The target is the molecular chaperone Tir from Achromobacter ruhlandii.

Target sequence: MTQTRMDLHRWLEEIGGEFGWSPVLTEAGDCAFQVDEGVDLLVESHPLIDKHLALTATLGAADQDMPSRMLLACLGLNATFQVDGKFSIGYRPTAKCLTLHSRFAPEAADWNAEAFVLALTHFSLVAAQIAHGLKTGEMYAFGGAASDAQVDAPVAPAAPNYA

Starting minibinder sequence: EKIKVKIEKVSKDTKSITINFKDEIPPKAEYFARFLKSLFQGGKIYVKDDKIVFENPKKKKVKVEVKGNILTITGLKRPRIIKIMIRVLQ

Structure prediction before any mutation:
């Protein structure tokens, strides 16, 4: 087990202690979360590079019925993401689903639990927002930076209460 | 001169967090609330057949509510991780 995996495991135990769960590593020593219904996140250590974590989230099914407009919106988001280099949208043909990808590979001073939690949270919210846009067909607000337009978030359903 | 304050007030103690948004709760905060609910429903978490499996959900009596422009989280026990996560909204 690498030092990177030991650090990840320790950070995940810290998170789990607050939320009342115990992380269970995959066979590869990775961990998974559910971000939202149908939006799952996998955290894994990079196989070759120390102090590099890969974040992958499922965004939703992308079968033959998905409108080309939505796929073009995903490509547009990728162009926007290239400005920061933080995220990319991919496609897994065997699972027929769209995915979001990011890496957590900060400067050494930020290789710590606080920076990881911030990155994990940010990634999770971006994944949830894209997944929602895919379900509703409304990608306008998320793609506003790519269009030079001011971003207007779509109005969320009036009363999603989450217990 | 436009003021772009999205969060009017954050109240925190050892058992609760309340976030008052200036106007409407933004969609980012609604996604955040669902994320917290998902995390609190966890137990033993593992991957099986491309799905996350949760065992022993409902392990904590934490309530995450969105009412109008206010997000509240109650039933906490000395939150540290959640306080870090909230910084993503600020």
């Amino acid at each position: 087990m690498t030092q990177t995996r030991m650090d990840l495991h320790r950070w995940l135990e810290e998170i789990g202690g607050e939320f009342g769960w115990s992380p269970v590593l995959t066979e590869a020593g990775d961990c998974a979360f559910q971000v939202d219904e149908g939006v799952d996140l996998l955290v894994e250590s990079h196989p070759l590079i120390d102090k590099h974590l890969a974040l992958t989230a499922t965004l939703g099914a992308a079968d033959q019925d998905m409108p080309s407009r939505m796929l073009l919106a995903c490509l547009g988001l990728n162009a926007t993401f290239q400005v920061d280099g933080k995220f990319s949208i991919g496609y897994r043909p065997t699972a027929k689903c769209l995915t979001l990808h990011s890496r957590f590979a900060p400067e050494a001073a930020d290789w710590n639990a606080e920076a990881f939690v911030l990155a994990l949270t940010h990634f999770s919210l971006v994944a949830a927002q894209i997944a929602h846009g895919l379900k509703t067909g409304e990608m306008y607000a998320f793609g506003g930076a790519a269009s030079d337009a001011q971003v207007d978030a779509p109005v969320a359903p009036a009363a999603p209460n989450y217990a | 001169e436009k003021i772009k304050v999205k969060i009017e007030k954050v109240s925190k103690d050892t058992k609760s967090i309340t976030i008052n948004f200036k106007d409407e709760i933004p969609p980012k905060a609604e996604y955040f609330a669902r994320f917290l609910k998902s995390l609190f429903q966890g137990g033993k978490i593992y991957v099986k057949d491309d799905k996350i499996v949760f065992e022993n959900p409902k392990k904590k009596k934490v309530k995450v509510e969105v009412k109008g422009n206010i997000l509240t989280i109650t039933g906490l026990k000395r939150p540290r991780i959640i306080k870090i996560m909230i910084r993503v909204l600020q």

Every structure and outcome here is predicted by computation rather than measured.

Trial 1, P27L+V88A, ranks level with the starting design, which remains the template, the best design so far. In binder helix 1, L27 only grazes target H132. In helix 2, A88 keeps valine's contacts with target L118 and T121 but no longer reaches H122, and the binder shifts. The tie could conceal opposing effects of the two substitutions.

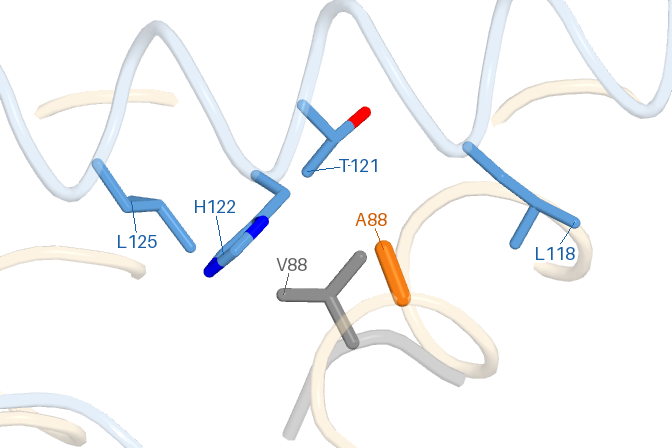
V88A near target L118, T121, H122 and L125, with the old side chain gray, the new one orange and target residues blue. The close-ups each come from a single predicted structure, whose polar contacts are dashed; the text goes by what most predictions agree on, which may be fewer bonds.

In trial 2, R80Y, predicted affinity decreases sharply. The binder's loop arginine forms a salt bridge with target E14 and a backbone hydrogen bond to E18. The variant has no reliable placement on the target, plausibly because neutral tyrosine cannot complement this acidic patch.

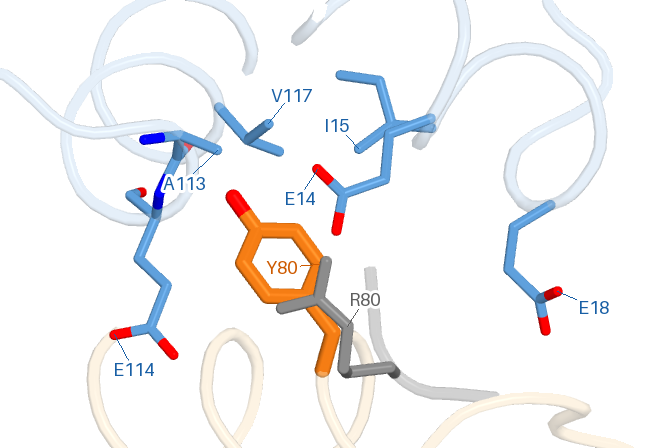
R80Y beside target E14, E18 and E114.

Trial 3, P27Y+I52Y, is predicted to be harmless, and the template stays. Y27 meets target Q129, where proline had no lasting partner, while strand residue 52 trades target A32, F33 and D40 for V24, L25 and T26. The binder shifts and sheds some helix 1 packing, which may offset the gains.

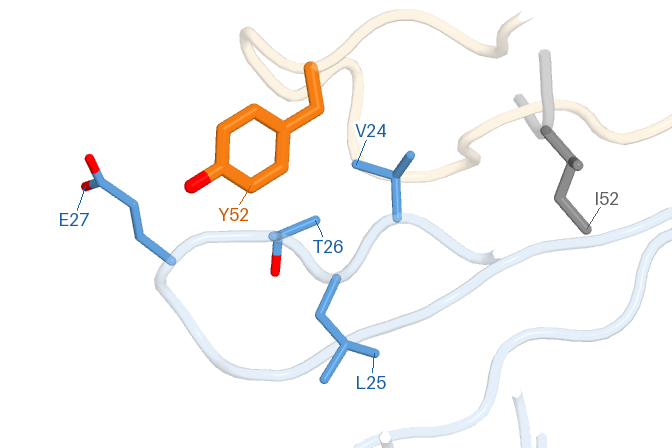
I52Y near target V24, L25 and T26, with the old binder overlaid on the new pose.

With F54L in trial 4, predicted affinity is essentially unchanged, and the substitution is not adopted. The smaller side chain gives up the strand's contact with target Q34, while a shift brings binder P57 against target W21. The ring at position 54 appears dispensable.

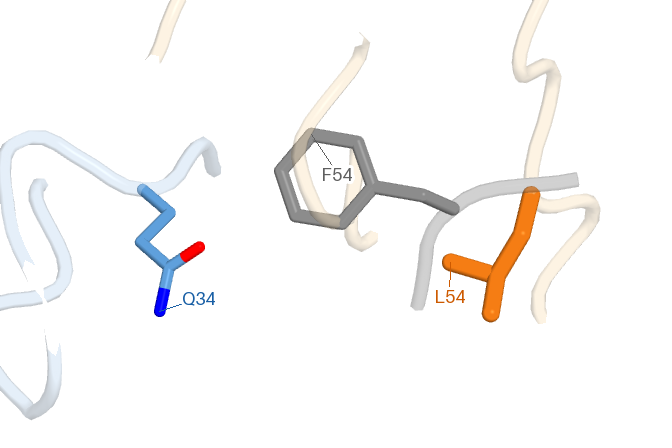
F54L beside target Q34.

Trial 5, V66F, ranks about the same and leaves the template in place. Neither side chain at this strand position touches the target consistently, which probably explains the indifference.

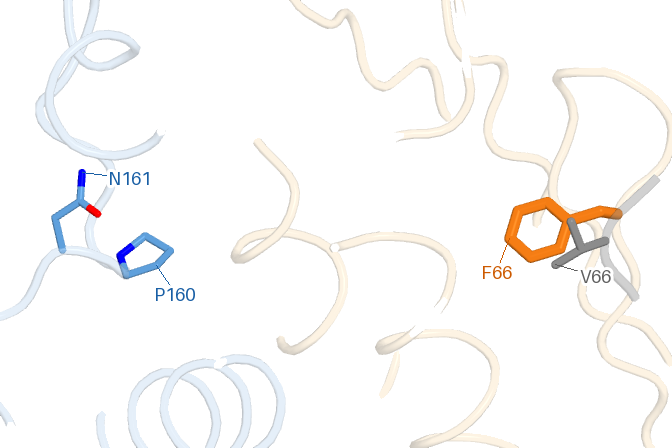
V66F with target P160 and N161.

Trial 6, K37E+L39K, is strongly disfavored by the calculation, and no dependable complex emerges. In binder helix 1, K37 has no regular partner, whereas L39 rests on target F19 and hydrogen-bonds through its backbone to W21. A charge against that aromatic surface is the likelier cause, though neither substitution is tested alone.

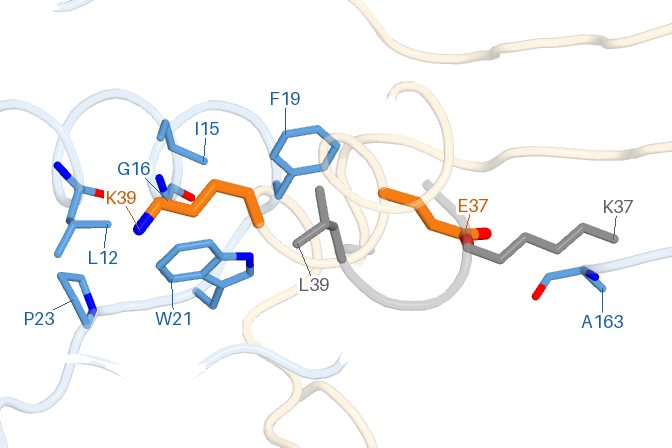
K37E+L39K overlaid on the earlier pose, near target I15, F19 and W21.

In trial 7, K28V outperforms the template in silico. This helix 1 position lies against target L125 before and after, and binder I3 now joins in, contacting target H122 and L125. A compact nonpolar valine may suit the leucine better than a flexible, charged lysine does. The K28V design becomes the template.

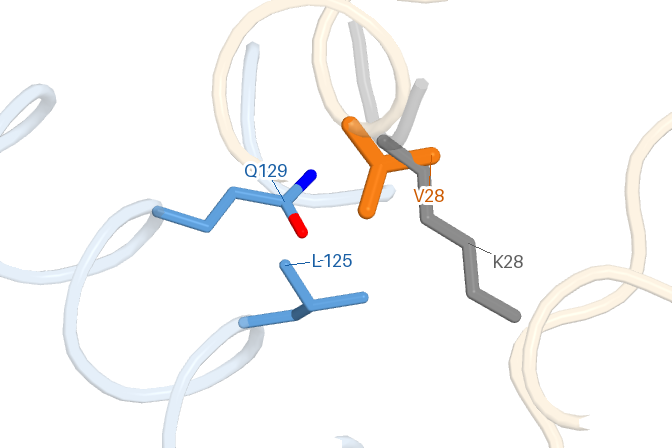
K28V beside target L125 and Q129.

Trial 8, R87F+L89A, ranks far lower, with no trustworthy binding pose. In binder helix 2, R87 pairs with target E114 and leans on L118, while binder L89 only brushes target L125. Losing the salt bridge is a reasonable explanation, but trimming L89 could also unsettle the binder's own packing.

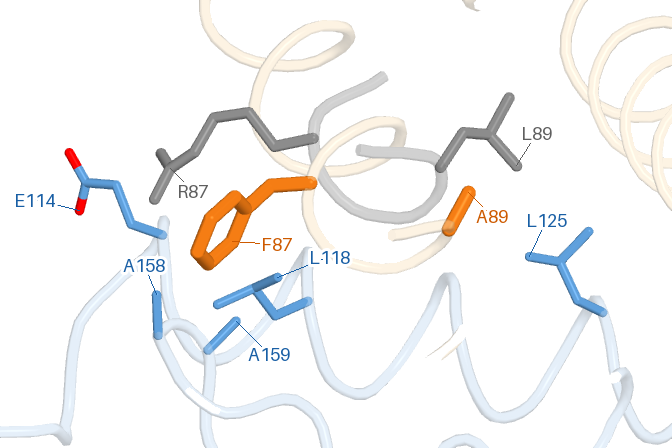
R87F+L89A near target E114, L118 and L125.

F32Y+S38D, in trial 9, is predicted to be very harmful, and the binder's placement becomes uncertain. In helix 1 of the template, F32 covers target T121 and L125, and S38 lies lightly against target Q34, V35 and D36. The added hydroxyl may fit the leucine patch poorly, or the aspartate may repel D36; the trial cannot separate them.

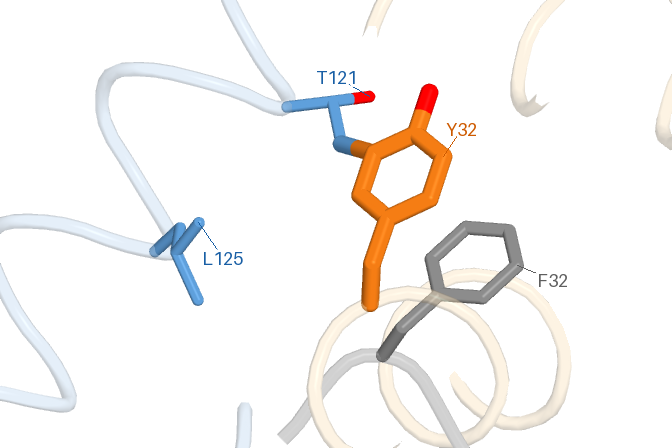
F32Y beside target T121 and L125.

Trial 10 makes V88A alone, and predicted affinity decreases. Alanine again falls short of target H122, and as the pose shifts, binder V28 leaves target L125. Valine's branches seem to help seat helix 2. The tie in trial 1 involved both a second substitution and a different template.

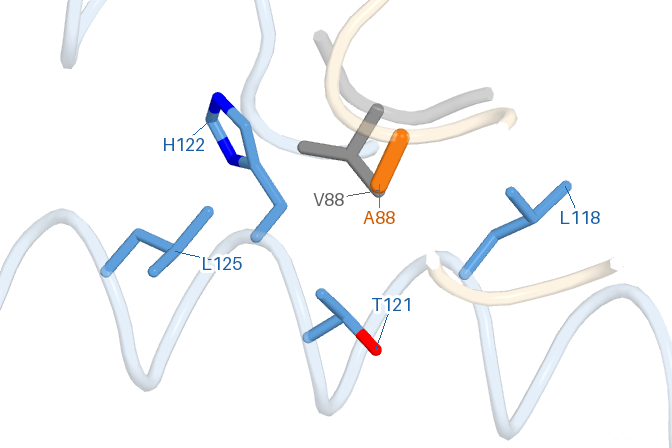
V88A among target L118, T121, H122 and L125.

Trial 11, I81Y, underperforms in silico. At the start of binder helix 2, isoleucine nestles among target E14, I15, E18 and V117. Tyrosine keeps these neighbors, reaches A113 and hydrogen-bonds to E14. However, binder R80 switches from target E14 to E114, and binder R87 loses target E114 and L118. The bulky ring apparently costs more in rearranged contacts than it gains in new ones.

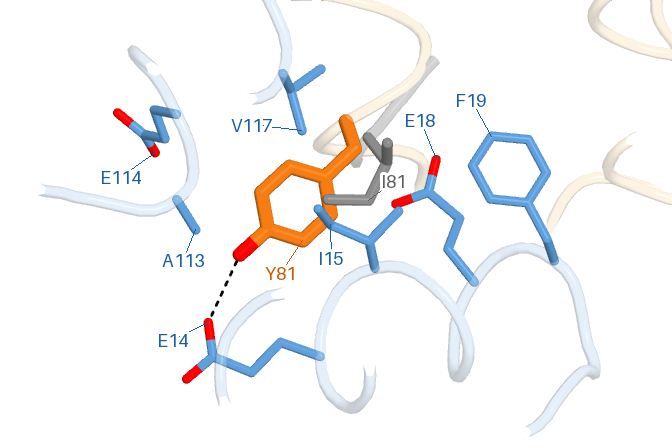
I81Y among target E14, I15, E18, A113 and V117.

The calculation heavily disfavors M85N in trial 12 and finds no convincing pose. Methionine extends from binder helix 2 to target F19, V117 and T121. Asparagine is shorter and polar, and its amide is probably costly to bury on this largely nonpolar surface.

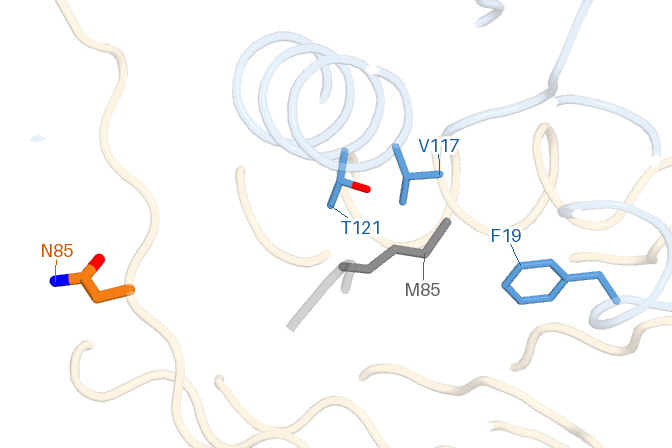
M85N overlaid on the earlier pose, near target F19, V117 and T121.

Trial 13, I45K+I81Y, ranks lower. Strand residue 45 loses its faint contact with target V24 and A32, while Y81 repeats the interactions of trial 11. The binder shifts, drawing its I3 and V28 off target L125. Since I81Y is unfavorable alone, the lysine's share is unclear.

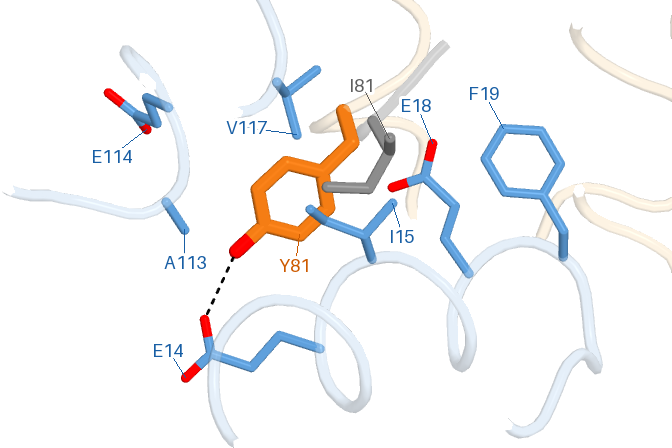
I81Y with target E14, E18, F19 and A113.

In trial 14, G43R+Y46F, predicted affinity increases. Loop residue 43 exchanges a light touch on target W21 and S22 for one on Q34. Strand residue F46 skims target A32, where tyrosine had no steady contact, and binder K44 leaves target V24. These marginal contacts do not explain the gain, and neither substitution can be credited alone. Both join K28V in the template.

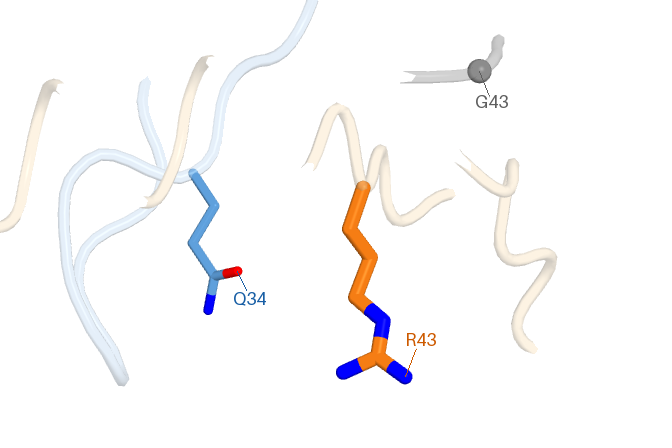
G43R near target Q34, with the old binder overlaid on the new pose.

Trial 15, I82L, is predicted to be harmful. This helix 2 residue retains its backbone hydrogen bond to target E18 but loses F19, which binder I81 now touches. Leucine and isoleucine are the same size, so the position of the branch seems to matter.

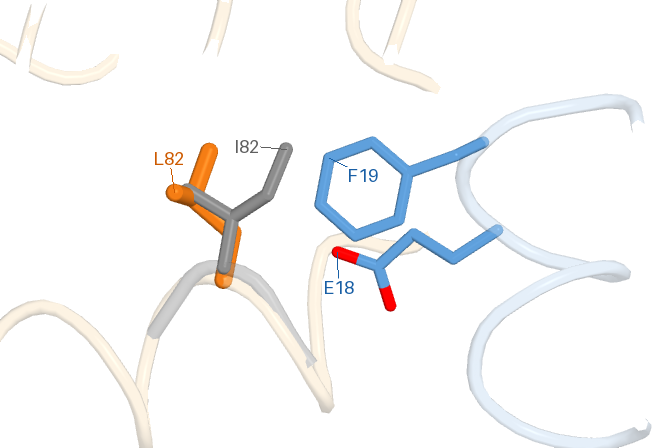
I82L beside target E18 and F19.

Trial 16, P79I+I81Y, underperforms by a wide margin in silico and yields no reliable pose. Binder P79 scarcely meets target E18, but its rigid ring may shape the loop leading into helix 2, where I81 fits against target E14, I15, E18 and V117. Replacing it may compound the I81Y penalty, although the template has also changed since trial 11.

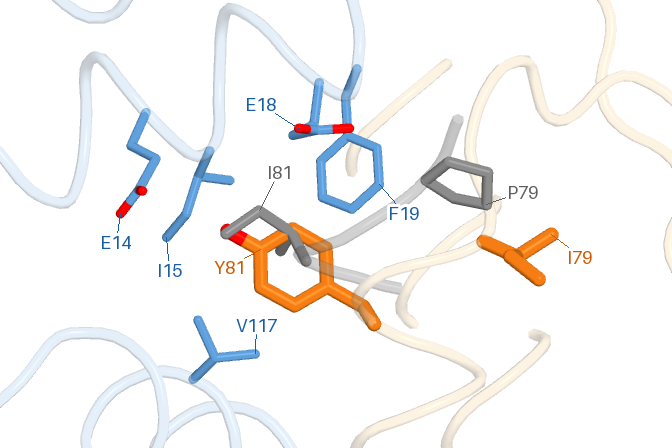
P79I+I81Y near target E14, I15, E18 and V117.

Trial 17 applies V88A to the current template, and it ranks far lower. The contact with target H122 disappears again. Binder I3, V28 and F32 also lose target H122, L125 and T121, respectively, suggesting that V88 supports a wider cluster of packing.

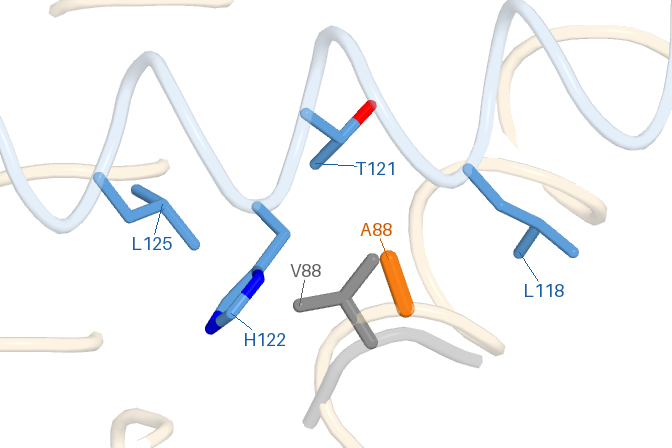
V88A facing target L118, T121, H122 and L125.

With M85A in trial 18, predicted affinity decreases. Alanine keeps target T121 but cannot reach F19 or V117, and binder I3 comes away from target H122 and L125. The penalty is milder than for asparagine on the earlier template, consistent with a need for both length and nonpolar character.

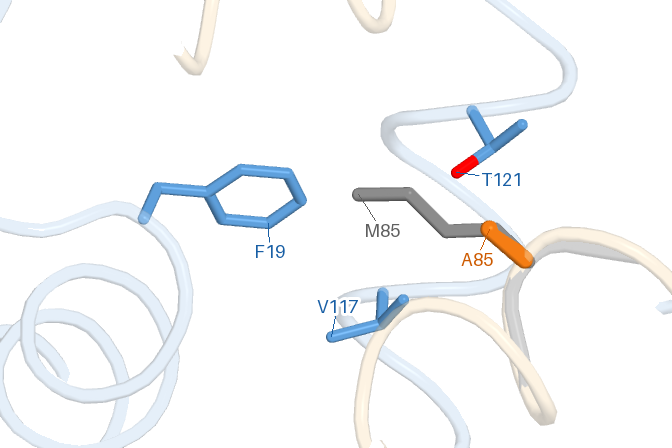
M85A beside target F19, V117 and T121.

The best design overall is the template from trial 14, K28V+G43R+Y46F, which ranks higher than the start and has a confidently predicted interface.

Final sequence: EKIKVKIEKVSKDTKSITINFKDEIPPVAEYFARFLKSLFQGRKIFVKDDKIVFENPKKKKVKVEVKGNILTITGLKRPRIIKIMIRVLQ

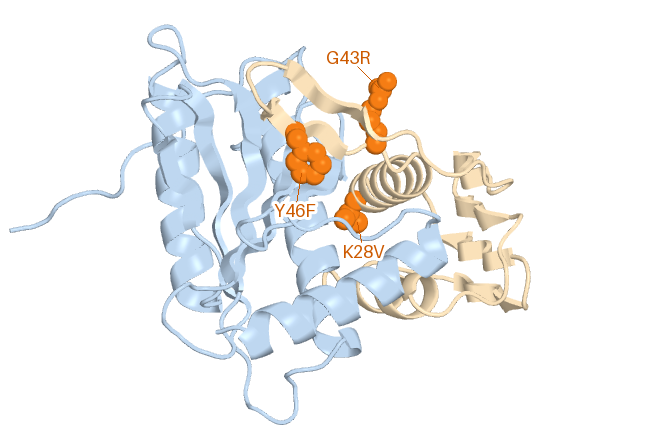
The final complex, with the target pale blue, the binder pale orange and the side chains of K28V+G43R+Y46F as orange spheres.

The predictions favor a binder whose two helices cover the target's nonpolar surface around F19, V117, L118 and L125. On binder helix 2, they prefer isoleucine at 81 and 82, a long nonpolar methionine at 85, and valine at 88 to reach target H122. On helix 1, they favor valine over lysine at 28, joining binder F32 and the nearby loop residue I3 on target L125. Binder L36, L39 and F40 gather around target F19, and binder Y31 lies on target A128, Q129 and H132, though none of these is tested alone.

Around this core, the modelled interface pairs binder arginines 80, 87 and 34 with target E14, E114 and D36, respectively, and the binder backbone at 80 to 82 hydrogen-bonds to target E18. Binder R43 and F46 are favored together, for unclear reasons. The calculations argue against shrinking 85 or 88, placing tyrosine at 80 or 81, or moving the branch at 82. They also discourage a polar residue at 85 and, less certainly because the substitutions came in pairs, a charge at 39 or the loss of arginine at 87.